Engineer: The target is the cell division protein FtsJ from Cohnella: MKNLFLDDKRVAPDGYVLVKSVRQCIEYLERNAVARLSLDYNLGKNKPKGYRVALYMVRRKKFPPHITIHSNSPRGRMKMYRLLARHKPKGVSLEIRPLPTPLK

The starting nanobody, numbered sequentially along its chain, is: QVQLVETGGGLVQAGGSLRLSCAASGRTFGINTMAWFRQAPGTEREFVALILRDGFTGYADSVKGRFVISRDNDKNMAYLQMNSLKSEDTAIYYCGAEFGDGSDDPDDDDSVVYWGQGTQVTVSS

Here is the predicted structure of the unmutated complex.
Amino acid sequence: MKNLFLDDKRVAPDGYVLVKSVRQCIEYLERNAVARLSLDYNLGKNKPKGYRVALYMVRRKKFPPHITIHSNSPRGRMKMYRLLARHKPKGVSLEIRPLPTPLK
Amino acid sequence: QVQLVETGGGLVQAGGSLRLSCAASGRTFGINTMAWFRQAPGTEREFVALILRDGFTGYADSVKGRFVISRDNDKNMAYLQMNSLKSEDTAIYYCGAEFGDGSDDPDDDDSVVYWGQGTQVTVSS
Repeated sequence: MKNLFLDDKRVAPDGYVLVKSVRQCIEYLERNAVARLSLDYNLGKNKPKGYRVALYMVRRKKFPPHITIHSNSPRGRMKMYRLLARHKPKGVSLEIRPLPTPLK
Repeated sequence: QVQLVETGGGLVQAGGSLRLSCAASGRTFGINTMAWFRQAPGTEREFVALILRDGFTGYADSVKGRFVISRDNDKNMAYLQMNSLKSEDTAIYYCGAEFGDGSDDPDDDDSVVYWGQGTQVTVSS
């Protein structure tokens, strides 16, 4: 299984595949078994937000076993958290990264 | 500027309980999220629990059913009741707080999280 990191600006952590858009993320989730998914909310000006990936998972009832939200946007982070926490099955872990780090 | 002070840490035997408190002071108007994180030596700080101003709560799977987060909005306090403690719960516990008034602007860096200094929780076997 793979680890997937959705972010348009940050470098992915070691062992993660980087995707930079909602479309790329959803295509990867459809084609691959994903063990760990880390989501950002803001993915560029006038681009769909990471919330759309959370919606996809809820609507398809398909969740990676481990989900992290690493967004710097307080509103976006909590929007995704509320949705996923409400709909995830038992045994899917949902976490928030504790400290956003500013990009250079 | 917001200051956070944690209290209530200490040494406790496995199976025991502790209650942590987090007092927020300063420019506290608009704080939406209060949360607890913890860090054991050699690890990254990990999510424990959060509570939103409207009472919505969330927990890491490792503490669900054992820990209860609560808050008192009038006193700007958050509390973490920790029951059925295990040696794996040994860590420095940090209170975090953030505002809920962010925007959807992709260049918006409004993610300032205020942290307390931490309080040590040690669970002996």

Analyst: All structures and binding outcomes here are computed predictions, not experimental measurements.

Engineer: What does L50M/P106Q do to the nanobody?

Analyst: Predicted affinity falls. In the starting design, L50 in CDR2 rests against target M78 and Y81, while P106 in CDR3 meets the target loop at G44 and K45. With two more flexible side chains, the mutant has no reliable pose, and neither mutation can be singled out.

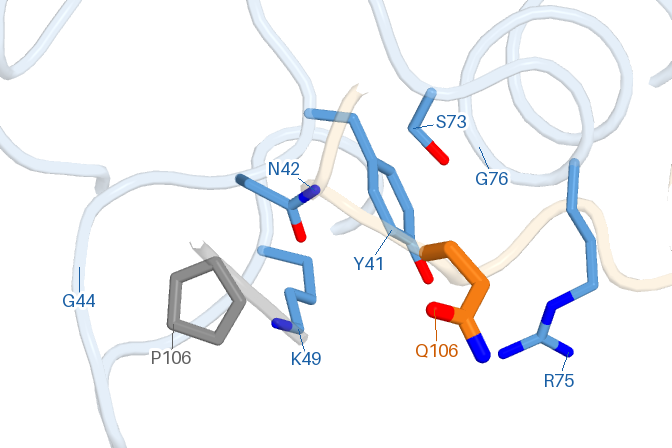
P106Q overlaid on the earlier pose near target G44 and K49, with the old side chain gray, the new one orange and target residues blue. Here and below, any dashes link polar atoms that lie close in one sampled model; the discussion ignores those that don't recur across predictions.

Engineer: How about G58I/F99K?

Analyst: It lowers predicted affinity. Binder G58 in CDR2 only grazes target Y81, and F99 in CDR3 only grazes target P74. Added bulk or charge may be unwelcome there, but the mutant's placement is too uncertain to tell.

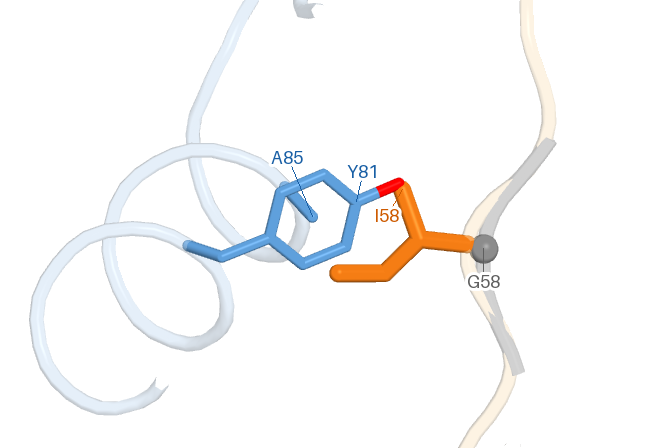
G58I overlaid on the earlier pose beside target Y81 and A85.

Engineer: And P106Y/V113I, both in CDR3?

Analyst: Predicted affinity drops. A large aromatic replaces the proline beside target G44 and K45, and the valine touching target P100 grows by one carbon. No dependable binding mode emerges to show which matters.

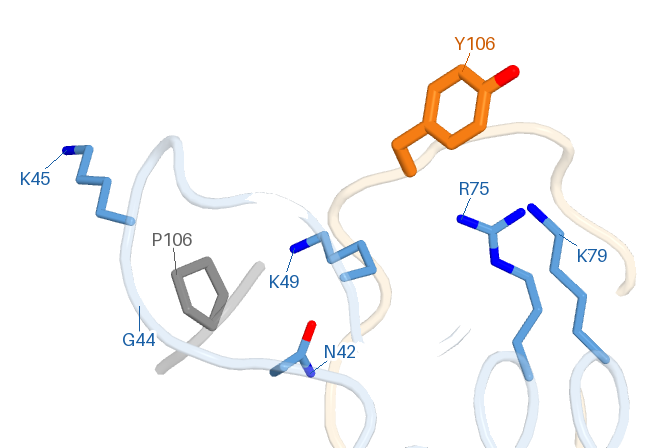
P106Y overlaid on the earlier pose near target G44, K45 and K49.

Engineer: What happens with T33M in CDR1?

Analyst: Predicted affinity falls. The threonine hardly reaches target M78. Methionine is longer and more hydrophobic, but on its own it yields no convincing complex.

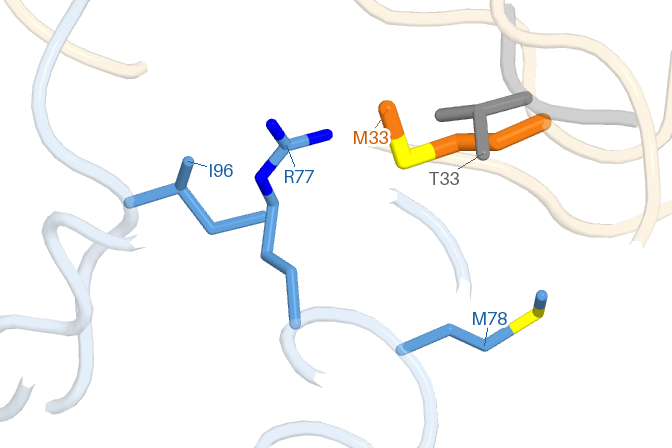
T33M with target R77, M78 and I96.

Engineer: What about P106L?

Analyst: That also reduces predicted affinity, and the pose becomes uncertain. Leucine gives up proline's backbone restraint, perhaps with nothing in return from the polar target loop around G44 and K45.

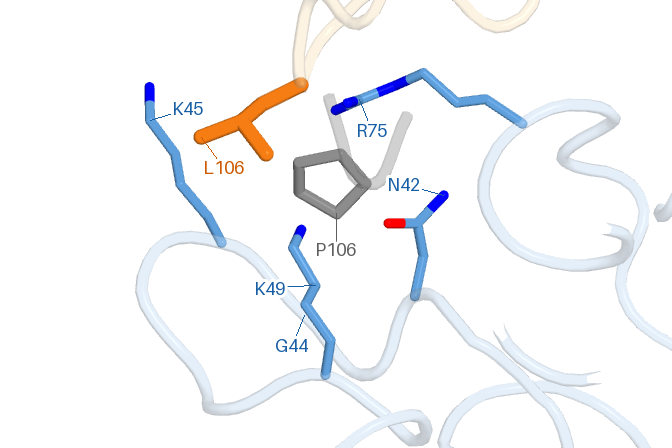
P106L overlaid on the earlier pose near target G44, K45 and K49.

Engineer: And P106R?

Analyst: Predicted affinity goes down, so the starting design remains the running best. The new contacts cannot be trusted, though repulsion between arginine and target K45 and K49 is plausible.

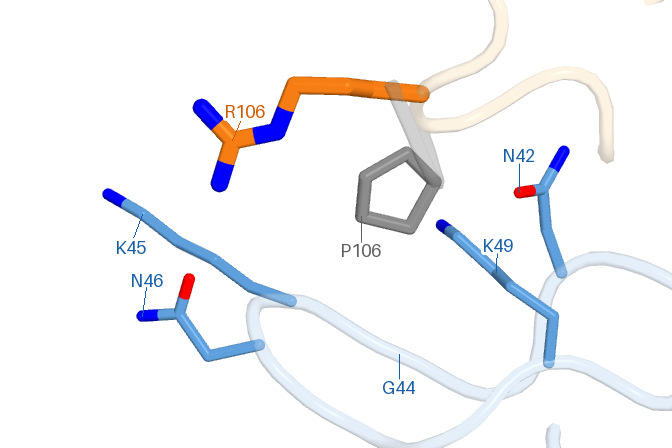
P106R with target K45, N46 and K49.

Engineer: How does T33M/P106E fare?

Analyst: Predicted affinity rises sharply, and this mutant becomes the running best. Binder E106 keeps the contacts with target G44 and K45, adds hydrogen bonds to the backbone of K45 and N46, and forms a salt bridge with K49. Binder M33 now lies against target I96, while V113 loses target P100.

Since T33M alone lowers predicted affinity, the glutamate makes the difference in this background. Its negative charge probably suits this lysine-rich loop in a way that glutamine, tyrosine, leucine and arginine cannot. Whether it needs M33 is unknown.

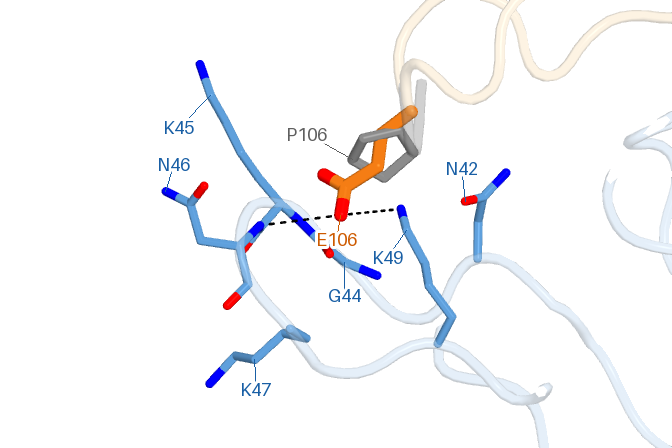
P106E with target G44, K45, N46 and K49.

Engineer: Building on that design, what does E106L do?

Analyst: It brings a large fall in predicted affinity, with no trustworthy pose. Leucine can neither pair with target K49 nor accept hydrogen bonds from the loop through its side chain, which supports the case for glutamate.

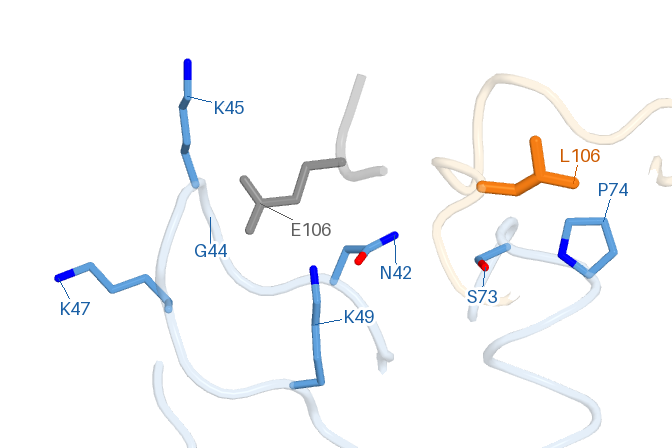
E106L overlaid on the earlier pose near target G44, K45 and K49.

Engineer: What about Y59A in CDR2?

Analyst: Predicted affinity falls steeply. The tyrosine only brushes target Y81 and L94, and alanine still brushes Y81. Farther away, however, binder D104 stops packing against target Y41, and E106 against target G44 and K45. The ring may help set how the whole nanobody sits.

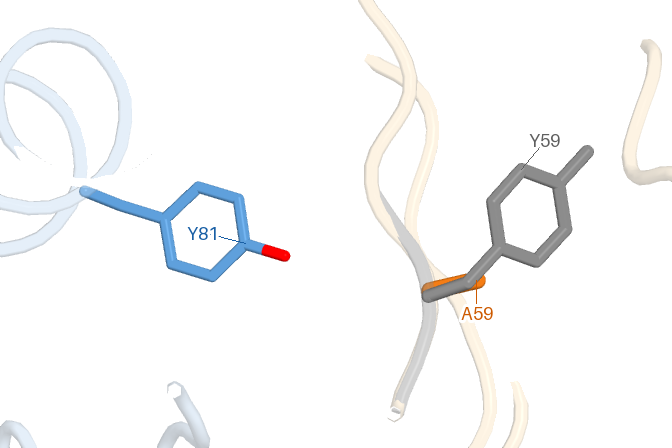
Y59A beside target Y81.

Engineer: And M33L/L52F?

Analyst: Predicted affinity is much lower. In the running best, binder M33 contacts target I96, and L52 in CDR2 contacts target M78. Both replacements remain hydrophobic, so shape may be the problem, but without a reliable complex their effects are unclear.

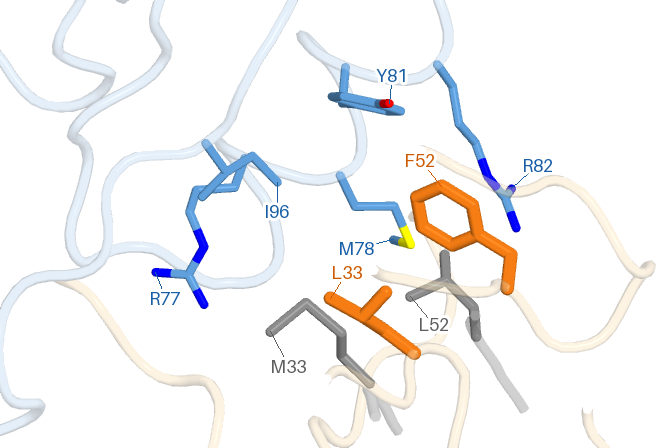
M33L and L52F with target M78, R82 and I96.

Engineer: What does E98D do in CDR3?

Analyst: It cuts predicted affinity sharply. Binder E98 lies against target P74 and forms a salt bridge with R77. Aspartate keeps the charge but is one carbon shorter, so it may not reach. That is an inference, since the mutant cannot be placed with confidence.

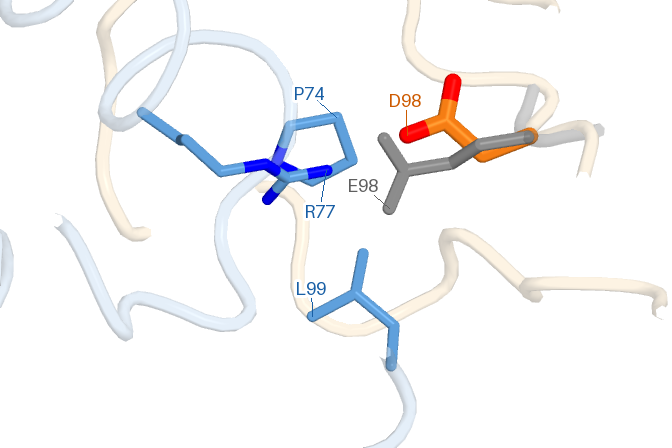
E98D overlaid on the earlier pose near target P74 and R77.

Engineer: How about F56D/E106H?

Analyst: Predicted affinity falls a long way, and no clear pose remains. F56D removes the CDR2 ring that sits against target Y81 and R82, while E106H removes the negative charge facing target K49. Either loss could be responsible.

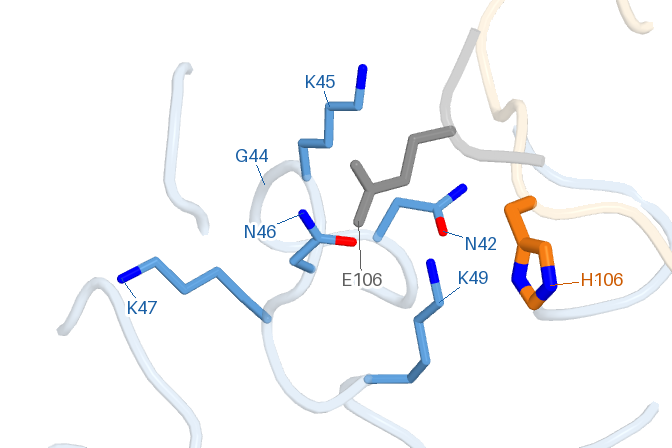
E106H overlaid on the earlier pose near target K45, N46 and K49.

Engineer: And Y59S/E106F?

Analyst: There is a large drop in predicted affinity. The binder gives up both the tyrosine near target Y81 and L94 and the glutamate that bonds to the lysine-rich loop. Its new contacts are uncertain, but the result agrees with the single mutations at both positions.

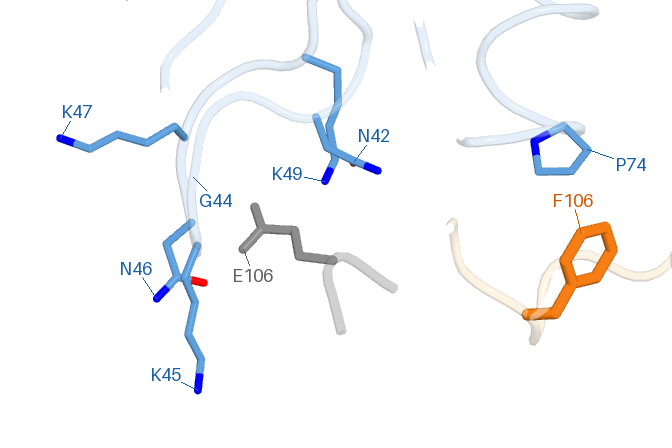
E106F overlaid on the earlier pose near target G44, K45 and K49.

Engineer: What comes of L52F/G100V?

Analyst: Predicted affinity falls heavily. Locally, contact grows: binder F52 keeps target M78 and adds R82, and V100 in CDR3 presses on target P74, which glycine only skimmed. Binder D107 also gains a salt bridge with target K49.

But binder E44 loses its salt bridge with target R97, L50 its contact with target M78, and D104 its hydrogen bond to target Y41. The extra bulk may disturb the fit across the wider interface.

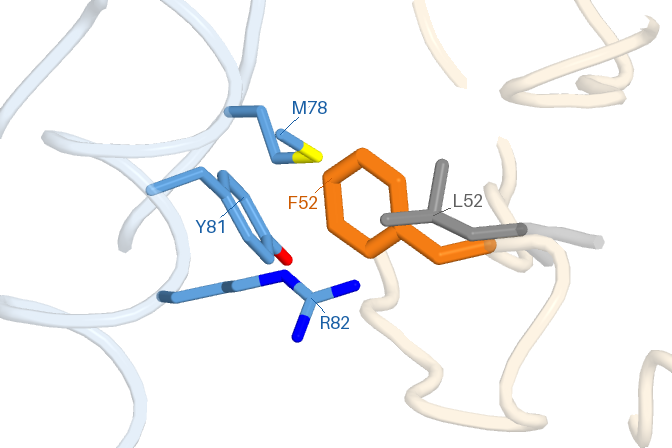
L52F with target M78, Y81 and R82.

Engineer: What about L50I/Y59P?

Analyst: The pair greatly lowers predicted affinity and leaves the pose unresolved. Binder L50 nestles among target M78, Y81 and I96, where isoleucine's different branching may fit poorly. Proline at binder position 59 removes the ring near target Y81 and could distort the backbone. The two effects cannot be separated.

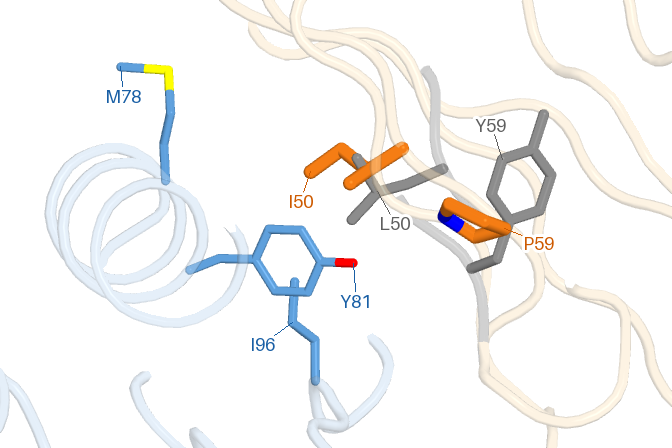
L50I and Y59P with target M78, Y81 and I96.

Engineer: And F56Y?

Analyst: Predicted affinity drops sharply. Only a hydroxyl is added to the ring that lies against target Y81 and R82. It might be crowded or lack a hydrogen-bond partner, but there are no dependable new contacts to explain so large a change.

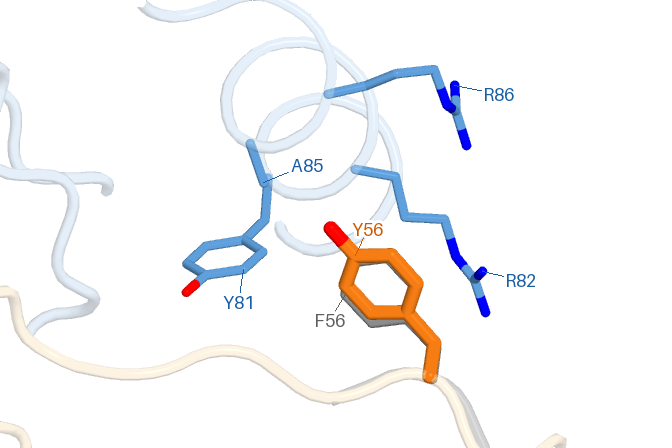
F56Y overlaid on the earlier pose near target Y81, R82 and A85.

Engineer: What does V113I do by itself?

Analyst: Predicted affinity rises, making this the running best. The valine contacts target L99, whereas isoleucine settles against target P98. Binder Y59 gains a backbone hydrogen bond to target Y81, and D104 a salt bridge with target R75, although E106 loses its hydrogen bond to the backbone of target N46.

The slightly larger hydrophobic side chain may seat CDR3 better. The earlier fall with P106Y/V113I may therefore reflect the tyrosine or the different background.

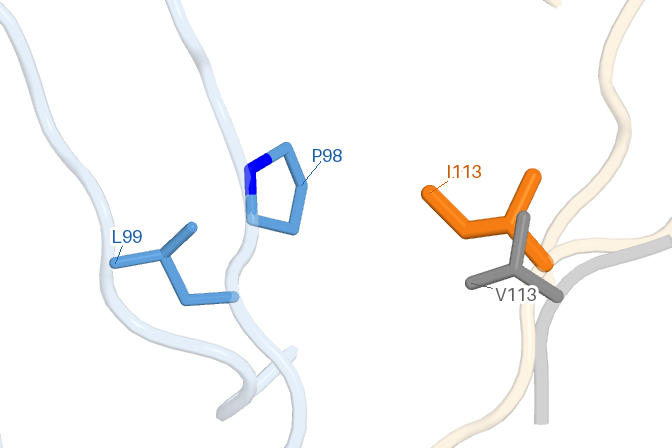
V113I beside target P98 and L99.

Engineer: With I113 carried forward, how does D101N/D110S in CDR3 fare?

Analyst: Predicted affinity falls steeply. Binder D101 has a glancing contact with target R75, and N101 has no lasting contact. Binder D110 skims target N72, and S110 skims S73 and P74 as well.

The nanobody shifts, and its D104 loses both packing and hydrogen bonding with target Y41, plus the salt bridge with R75. Binder E106 takes up Y41, and S103 makes a backbone hydrogen bond to R75, apparently without compensating. One or both aspartates may help hold CDR3 in position.

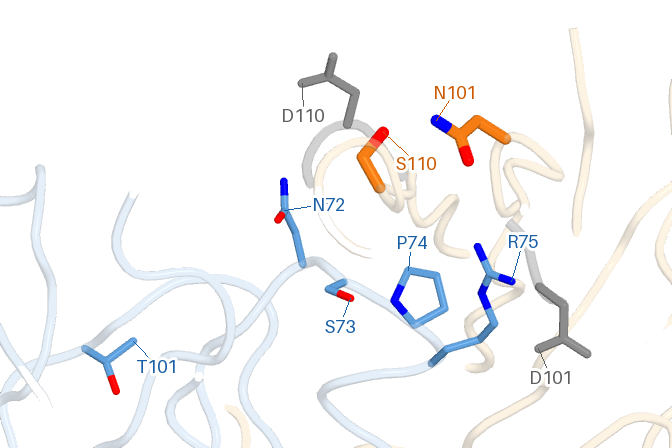
D101N and D110S with target N72, S73, P74 and R75.

Engineer: And G30S in CDR1?

Analyst: It lowers predicted affinity greatly. Neither residue touches the target consistently, so local contacts do not explain it. The binder moves: D104 lets go of target Y41 and L50 of target M78, while D107 gains a salt bridge with target K49. Glycine may allow a loop shape that serine disfavors.

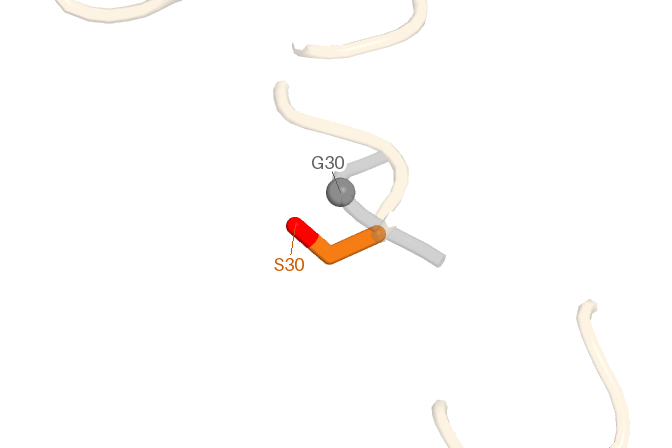
G30S, with no target residue close enough to be drawn.

Engineer: Which design is best overall?

Analyst: T33M/P106E/V113I, with predicted affinity far above the start and a confidently modelled interface. Its sequence is: QVQLVETGGGLVQAGGSLRLSCAASGRTFGINMMAWFRQAPGTEREFVALILRDGFTGYADSVKGRFVISRDNDKNMAYLQMNSLKSEDTAIYYCGAEFGDGSDDEDDDDSVIYWGQGTQVTVSS

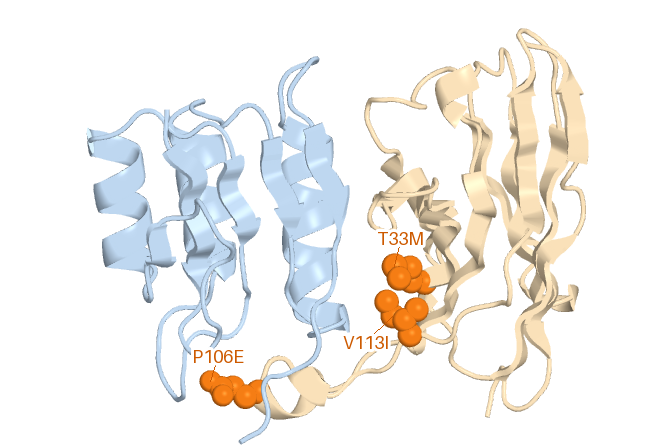
The whole final complex, with the target pale blue, the binder pale orange and the side chains from T33M/P106E/V113I as orange spheres.

Engineer: So what does this target want from a binder?

Analyst: The predictions favor acidic side chains around a closely fitted hydrophobic patch. The clearest preference is glutamate at binder position 106. In the final model it hydrogen-bonds to the backbone of target G44 and K45, although the earlier K49 salt bridge is absent. Binder D104 engages target Y41, R75 and K79, and E98 pairs with target R77, where glutamate is favored over aspartate. Binder E44, D54 and D61 pair with target R97, R82 and K88, respectively.

In the hydrophobic patch, binder M33, F37, F47, L50, L52 and F56 together cover target M78, Y81 and I96. Phenylalanine is favored over tyrosine at binder position 56, and isoleucine over valine at 113, beside target P98.

The predictions disfavor the neutral and positive replacements tried at 106, and the mutants that enlarge or reshape the CDR2 contacts. They also favor keeping binder G30, Y59 and the D101 and D110 pair. These have little side-chain contact with the target, yet changing them loosens the contact between binder D104 and target Y41.